The target is a bacterial DUF2294 domain-containing protein.

Target sequence: MENSSHFEEEKKTIAHFAGIFLKQEFGFPPKSLKVLMDHDLVVIRVDNFLSPAEIEMGKEKRDTSLIHEMYSNLFNKVKSSLVDRINQITSKKTISSEISINIETRVLIMTFFLFTNLIEKE

Starting nanobody, numbered sequentially along its chain: QVQLQESGGGLVQAGESLRLSCAASGGTISDYAMGWFRQAPGKEREFVASIIGSRGYTYAMDFVKGRFTISRDNSKNTLYLQMNSLKPEDTAVYYCAARRLSGDTYTFGFADYWGQGTQVTVSS

Structure prediction before any mutation:
């Protein structure tokens, strides 16, 4: 009988590579990340990605726009690096991906939509 | 509780090869994300390569890609780093490291367990 939830190894492996790529891009690493999966979907949630200095800067409206643009560039690079790994790990193809950044909550979400054959799903 | 012991370091000439080993005890290496890190004098410790999952997914940093190969032998509970085409800038203490795989959540930080390191010195 199965002892683990579906996608357990894939989620762990994706989380590991996401952690490596994020550490490479950030001098101040995020607090944590979490991976959620379904057959056609991978979601990576990154929490507390701002440094203490950036948290103080984000209290000013004009500085929020600069922080948002900087992190959009960094996270888009990480997202692009993850596509090949996600395809390899899931044995599926990513057909699109998206990023959502909220500076106030310090949450970023990367979403990967995967091609799947719906007829084979039951 | 997992204990890691590196071996295989030494002095070599530029262009030569060296294989590092990391014997693990107190835990099964296939349950961990296993990796190699290195630290040159006066520099911060840097990630080199990792291997994870039952299928053995590997990743190596660009500065060693094509020259270093990470592998493991689960029957011997041993991690390896094959280092080819060594350069003087590869001179460092090399550390074996393990991070426990747990659920769908990843907390950032260094690995959970570290070996004591093995010195690799590459002369020109």
């Amino acid at each position: 009988m199965e002892n683990s939830s579906h996608f357990e190894e894939e989620k762990k492996t994706i989380a590991h590579f996401a952690g490596i790529f994020l550490k490479q891009e950030f001098g101040f690493p995020p607090k944590s990340l979490k991976v959620l999966m379904d057959h056609d979907l991978v979601v990576i949630r990154v929490d507390n990605f701002l440094s203490p200095a950036e948290i103080e800067m984000g209290k000013e409206k004009r500085d929020t726009s600069l922080i948002h643009e900087m992190y959009s560039n960094l996270f888009n690079k990480v997202k692009s690096s993850l596509v090949d790994r996600i395809n390899q790990i899931t044995s599926k193809k990513t057909i699109s991906s998206e990023i959502s950044i909220n500076i106030e909550t310090r949450v970023l979400i990367m979403t990967f939509f995967l091609f799947t054959n719906l007829i084979e799903k039951e | 509780q997992v204990q890691l012991q590196e071996s295989g370091g030494g002095l070599v000439q530029a262009g030569e090869s060296l294989r590092l080993s990391c014997a693990a005890s107190g835990g099964t290496i296939s349950d961990y994300a296993m990796g190699w890190f290195r630290q040159a004098p006066g520099k911060e410790r840097e990630f080199v390569a990792s291997i994870i999952g039952s299928r053995g997914y590997t990743y190596a940093m660009d500065f060693v890609k094509g020259r270093f190969t990470i592998s493991r032998d689960n029957s011997k509970n041993t991690l390896y780093l094959q280092m080819n085409s060594l350069k003087p800038e590869d001179t460092a203490v090399y550390y074996c490291a393990a991070r426990r795989l747990s659920g769908d959540t990843y907390t950032f930080g260094f690995a959970d367990y570290w070996g004591q390191g093995t010195q690799v010195t590459v002369s020109s």

All structures and binding changes described here were computed, and none was checked by experiment.

## Step 1: S50T

Introduced into the starting design, S50T produced a predicted gain in binding. In the binder's CDR2, Thr50 kept the hydrogen bond that serine had made to target His16 and also reached target Ile20. Threonine offers a hydroxyl with a methyl beside it, which probably suited this pairing of polar and nonpolar helix residues. The substitution was carried forward.

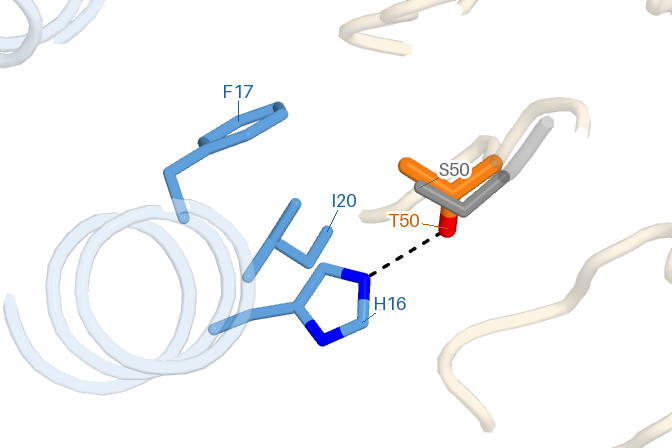
S50T beside target His16, Phe17 and Ile20, with the old side chain gray, the new one orange and target residues blue. In every panel, a dashed line is a polar contact in that particular model; only those that persist from model to model count as bonds in the text.

## Step 2: I52L/L101M

Consider I52L/L101M, which greatly worsened predicted binding and was discarded. Leu52 in CDR2 still met target Thr13, His16 and Phe17, and Met101 in CDR3 still lay against target Lys12. These unchanged contacts did not explain the loss.

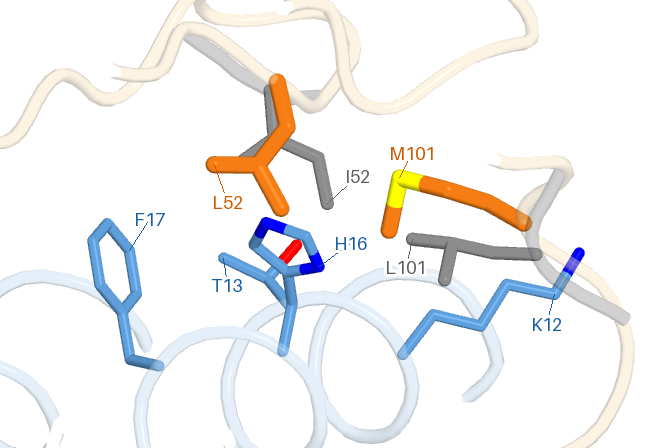
I52L/L101M with target Lys12, Thr13, His16 and Phe17.

## Step 3: A33L/R55L

With A33L/R55L, the binder was predicted to hold the target far more loosely than the best design so far. Ala33 in CDR1 had rested against target His16, while Arg55 in CDR2 had grazed target Glu9, Gln88, Ile89 and Ser91. The variant could not be placed reliably, so its contacts were unknown. Crowding near His16 was one possible cause, and neither substitution was kept.

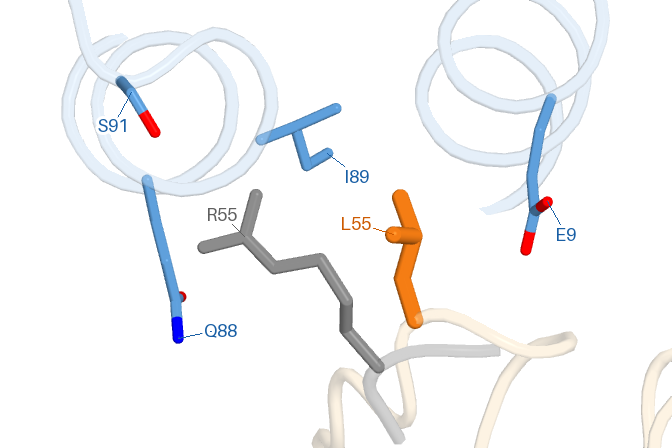
R55L with target Glu9, Gln88, Ile89 and Ser91.

## Step 4: G103D/D104Q/T105V/Y106T

The call for G103D/D104Q/T105V/Y106T was that predicted binding went up. This stretch of CDR3 paired with a target strand, and the pairing slid by one residue. The backbone hydrogen bond to target Val35 passed from binder position 104 to 103, and that to target Leu33 from 106 to 105.

Binder Asp103 formed salt bridges with target Lys11 and Lys34, whereas the old Asp104 had bridged only to Lys11. Binder Val105 took over from Tyr106 against target Ala15 and Leu33, Gln104 leaned on target Lys34, and Thr106 made only glancing contact. An acid between lysines and a valine over a nonpolar patch plausibly helped, though no substitution was isolated. All four were carried forward.

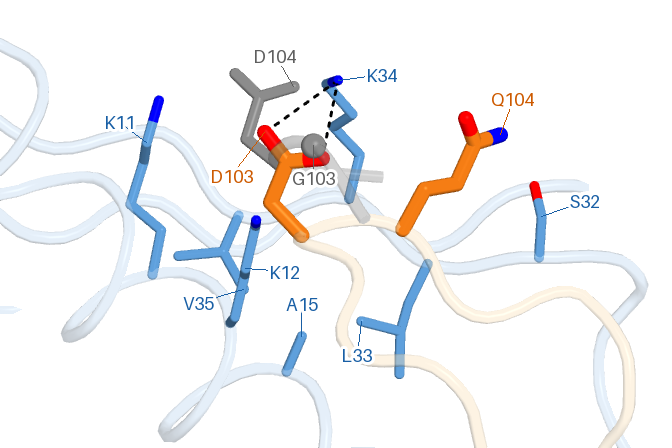
G103D and D104Q near target Lys11, Leu33, Lys34 and Val35, with the old binder laid onto the new pose.

## Step 5: F108V/G109W

The computed verdict on F108V/G109W was reduced binding. Phe108 in CDR3 had nestled among target Gly19, Leu22, Pro29, Pro30, Ser32 and Leu33, but valine made no lasting contact. Binder Trp109 reached target Lys23, while binder Asp103 lost its salt bridge to target Lys34. The new contact apparently could not make up for these losses, and the pair was dropped.

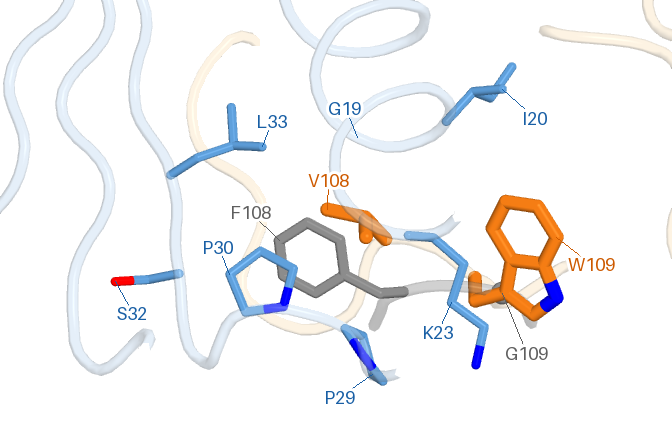
F108V/G109W near target Gly19, Lys23, Pro29, Pro30 and Leu33.

## Step 6: Y57N/Y59R

Y57N/Y59R sharply weakened predicted affinity and was not kept. In CDR2, Tyr57 had covered target Thr13, Phe17, Gln88 and Ile89. Binder Tyr59 had lain against target Phe17, Ile20, Phe21 and Arg85 and hydrogen-bonded to Gln24. No dependable model of the new complex emerged, but polar side chains were probably poor replacements for rings on this largely hydrophobic surface.

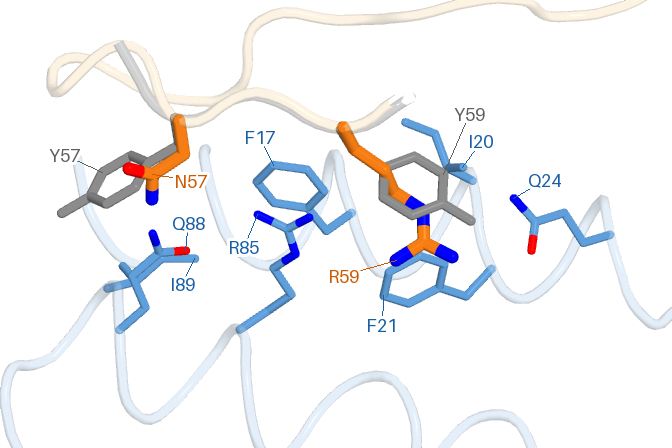
Y57N/Y59R laid onto the earlier design's pose, near target Phe17, Ile20, Phe21, Gln24 and Ile89.

## Step 7: I52V

Introduced into the best design so far, I52V produced essentially no change in predicted binding. The shorter binder side chain lost target Thr13 but kept His16 and Phe17, suggesting that its reach to Thr13 mattered little. Valine shares isoleucine's branching near the backbone, which may have preserved the fit. Ile52 stayed.

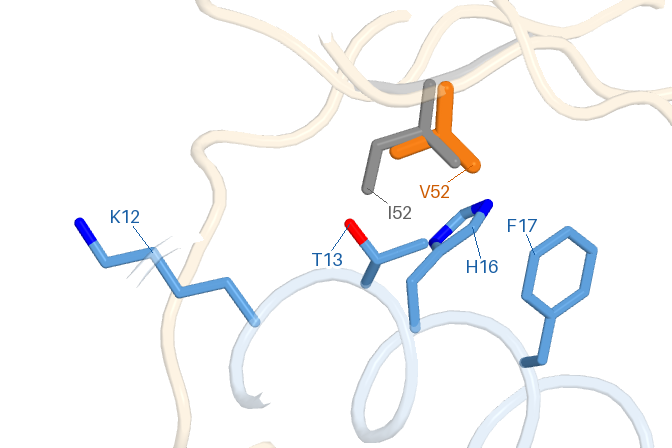
I52V with target Lys12, Thr13, His16 and Phe17.

## Step 8: Y57N

Consider Y57N alone, which worsened modelled binding. Binder Asn57 still touched target Phe17 and gained a hydrogen bond to Gln88, but no longer reached Thr13 or Ile89. The polar bond seemed to be worth less than the ring's broad coverage, and Tyr57 was retained.

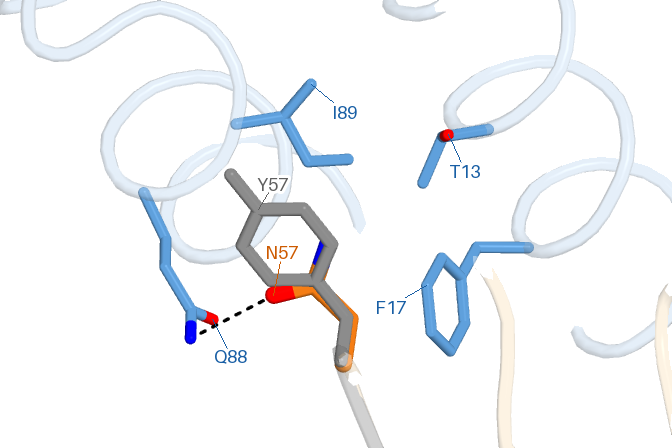
Y57N with target Thr13, Phe17, Gln88 and Ile89.

## Step 9: Y57V

With Y57V, the binder was expected to bind far more loosely. Val57 touched only target Phe17, and its neighbours changed too. Binder Thr50 and Tyr59 lost target Ile20, and binder Thr58 lost its backbone hydrogen bond to target Arg85. New contacts from binder Thr50 to target Phe17 and from binder Arg55 to the backbone of target Ile89 did not compensate. Hydrophobic character alone appeared insufficient at position 57, and tyrosine again stayed.

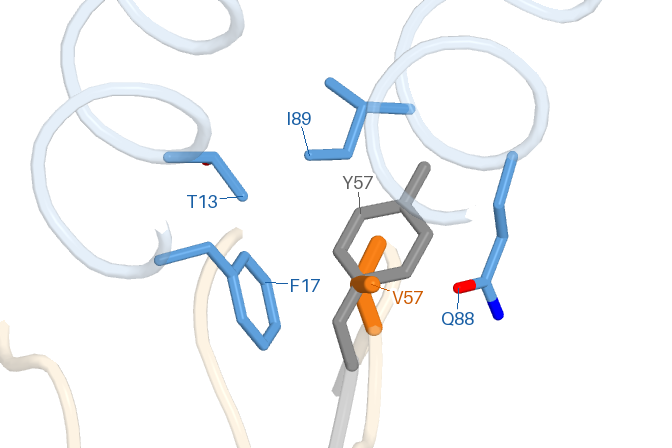
Y57V with target Thr13, Phe17, Gln88 and Ile89.

## Step 10: T50S/R100E/V105T/T106Y

The call for T50S/R100E/V105T/T106Y was that predicted binding went down. Binder Ser50 lost target Ile20 and binder Thr105 lost target Ala15, although both kept their hydrogen bonds. In CDR3, Tyr106 met target Ser32 without regaining its original site, and position 100 had no stable contact before or after. Lost nonpolar contact was a plausible cause, though the charge reversal could also have mattered. None of the four was kept.

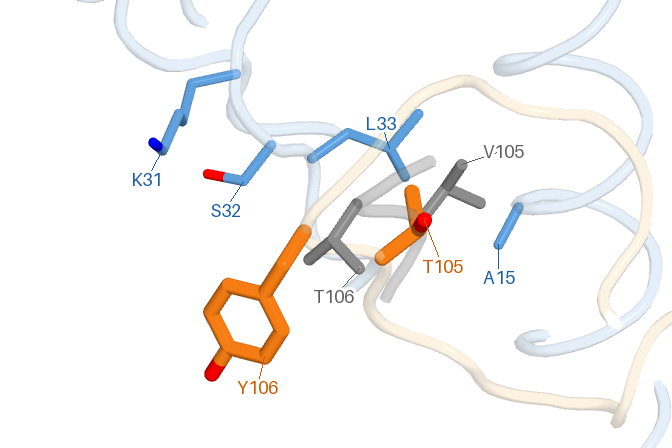
V105T and T106Y with target Ala15, Lys31, Ser32 and Leu33.

## Step 11: A33V/R55W

The modelled verdict on A33V/R55W was reduced binding. Binder Val33 still met target His16, and Trp55, replacing a peripheral arginine, spread over target Glu9, Glu10, Thr13 and Ile89, hydrogen-bonding to Thr13. Binder Tyr57 and Phe108 gained contacts too. However, binder Thr50 lost its hydrogen bond to His16, and both it and framework Phe47 lost target Ile20. Gains at the edge seemed to have come at the expense of the centre, and the pair was discarded.

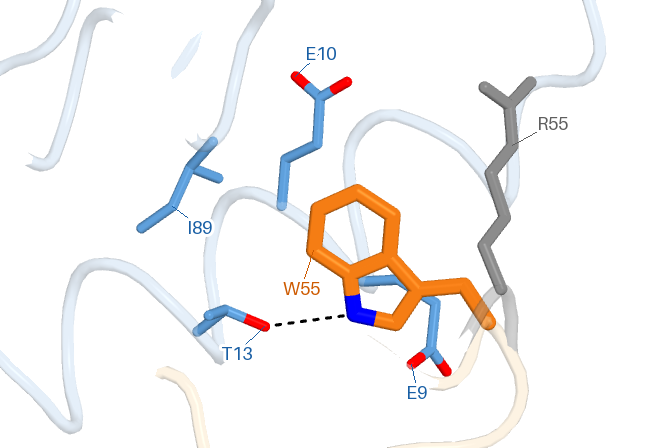
R55W with target Glu9, Glu10, Thr13 and Ile89, the old binder laid onto the new pose.

## Step 12: G53L

G53L greatly weakened computed affinity. Gly53 in CDR2 had only brushed target Glu9 and Thr13. Leucine found no stable contact, the binder shifted, and its Ser54 lost a backbone hydrogen bond to target Glu9. The loop may have needed glycine's small size or backbone freedom, and Gly53 remained.

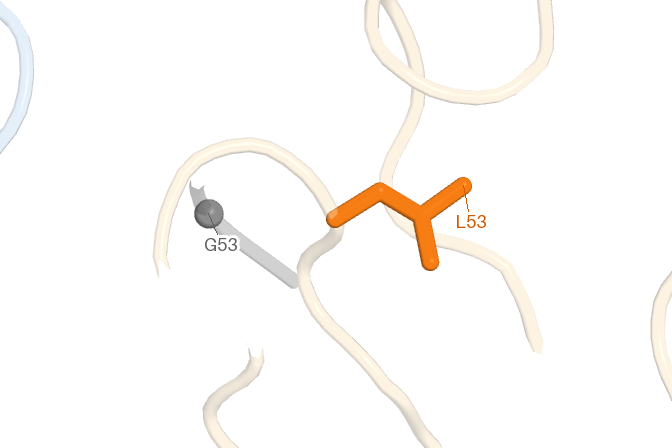
G53L with the old binder laid onto the new pose and no target residue near enough to draw.

## Step 13: L101Y/F108V

Introduced into the best design so far, L101Y/F108V produced a large predicted loss in binding. Binder Tyr101 met target Lys12 as leucine had, but Val108 retained only target Pro29 from phenylalanine's site. Binder Tyr57 gained a hydrogen bond to the backbone of target Ile89. Together with step 5, this suggested that the ring at 108 mattered, although F108V was never tried alone. Both substitutions were dropped.

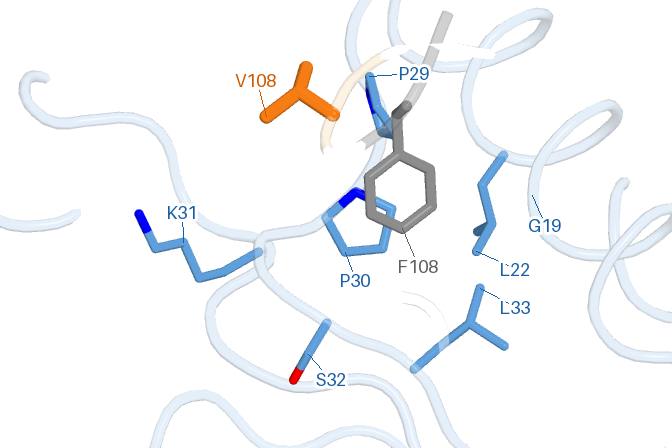
F108V near target Gly19, Leu22, Pro29, Pro30 and Leu33.

## Step 14: G109N

Consider G109N, which left predicted binding about where it was. Neither glycine nor asparagine at this CDR3 position engaged the target consistently, so there was probably little to gain or lose. The substitution was not adopted.

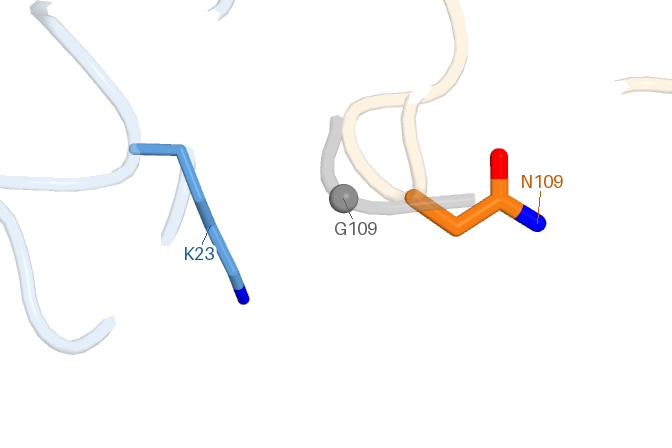
G109N with target Lys23.

## Step 15: Y59L/G109P

With Y59L/G109P, the binder was predicted to bind more tightly. Binder Leu59 kept target Phe17 and Phe21 but gave up Ile20, Arg85 and the hydrogen bond to Gln24. Binder Pro109 newly touched target Lys23. Elsewhere, target His16 gained packing from binder Thr50 and a hydrogen bond from binder Arg99, while binder Phe108 lost target Leu22. Leucine may have sufficed for the aromatic patch while proline stiffened CDR3, but their effects were not separated. Both were carried forward.

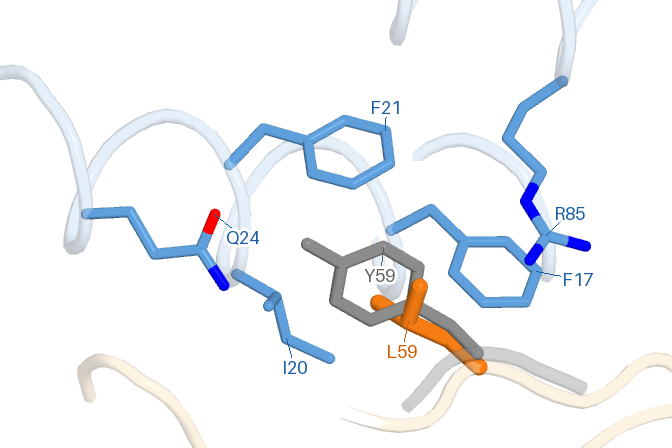
Y59L with target Phe17, Ile20, Phe21, Gln24 and Arg85.

## The final design and what the predictions favored

The best design overall carried S50T/Y59L/G103D/D104Q/T105V/Y106T/G109P. Its interface was modelled with confidence, and it was predicted to bind far better than the starting nanobody.

Final sequence: QVQLQESGGGLVQAGESLRLSCAASGGTISDYAMGWFRQAPGKEREFVATIIGSRGYTLAMDFVKGRFTISRDNSKNTLYLQMNSLKPEDTAVYYCAARRLSDQVTTFPFADYWGQGTQVTVSS

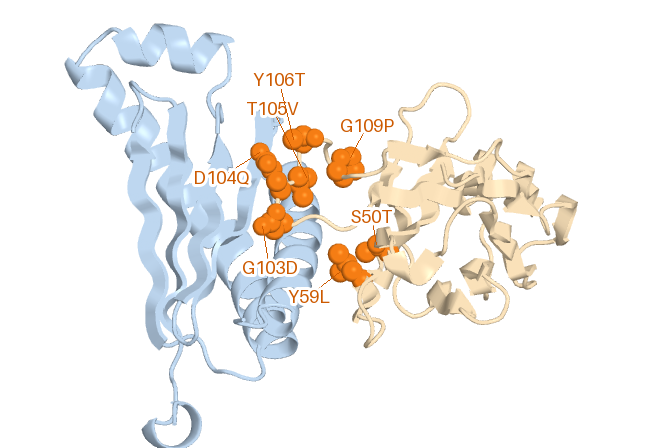
The whole final complex, with the target pale blue, the binder pale orange and side chains that differ from the start as orange spheres.

The predictions favored a close, mostly nonpolar fit around target His16, Phe17, Ile20 and Phe21. On the binder, that meant threonine at 50, isoleucine or valine at 52 and tyrosine at 57, supported by Ala33 and Phe47. Leucine served at 59 when accompanied by proline at 109.

Along the target strand, they favored backbone pairing with Leu33 and Val35, an acidic binder residue at 103 between target Lys11 and Lys34, and a small hydrophobic one at 105. Phenylalanine at binder position 108 spanned the space between the target's helix and strand.

They disfavored shrinking binder Tyr57 or replacing Gly53 with a bulky residue, as well as I52L/L101M and the combinations that shrank Phe108 or enlarged Ala33. Added contacts at the rim did not improve predicted binding when contacts with target His16 and Ile20 were lost in exchange.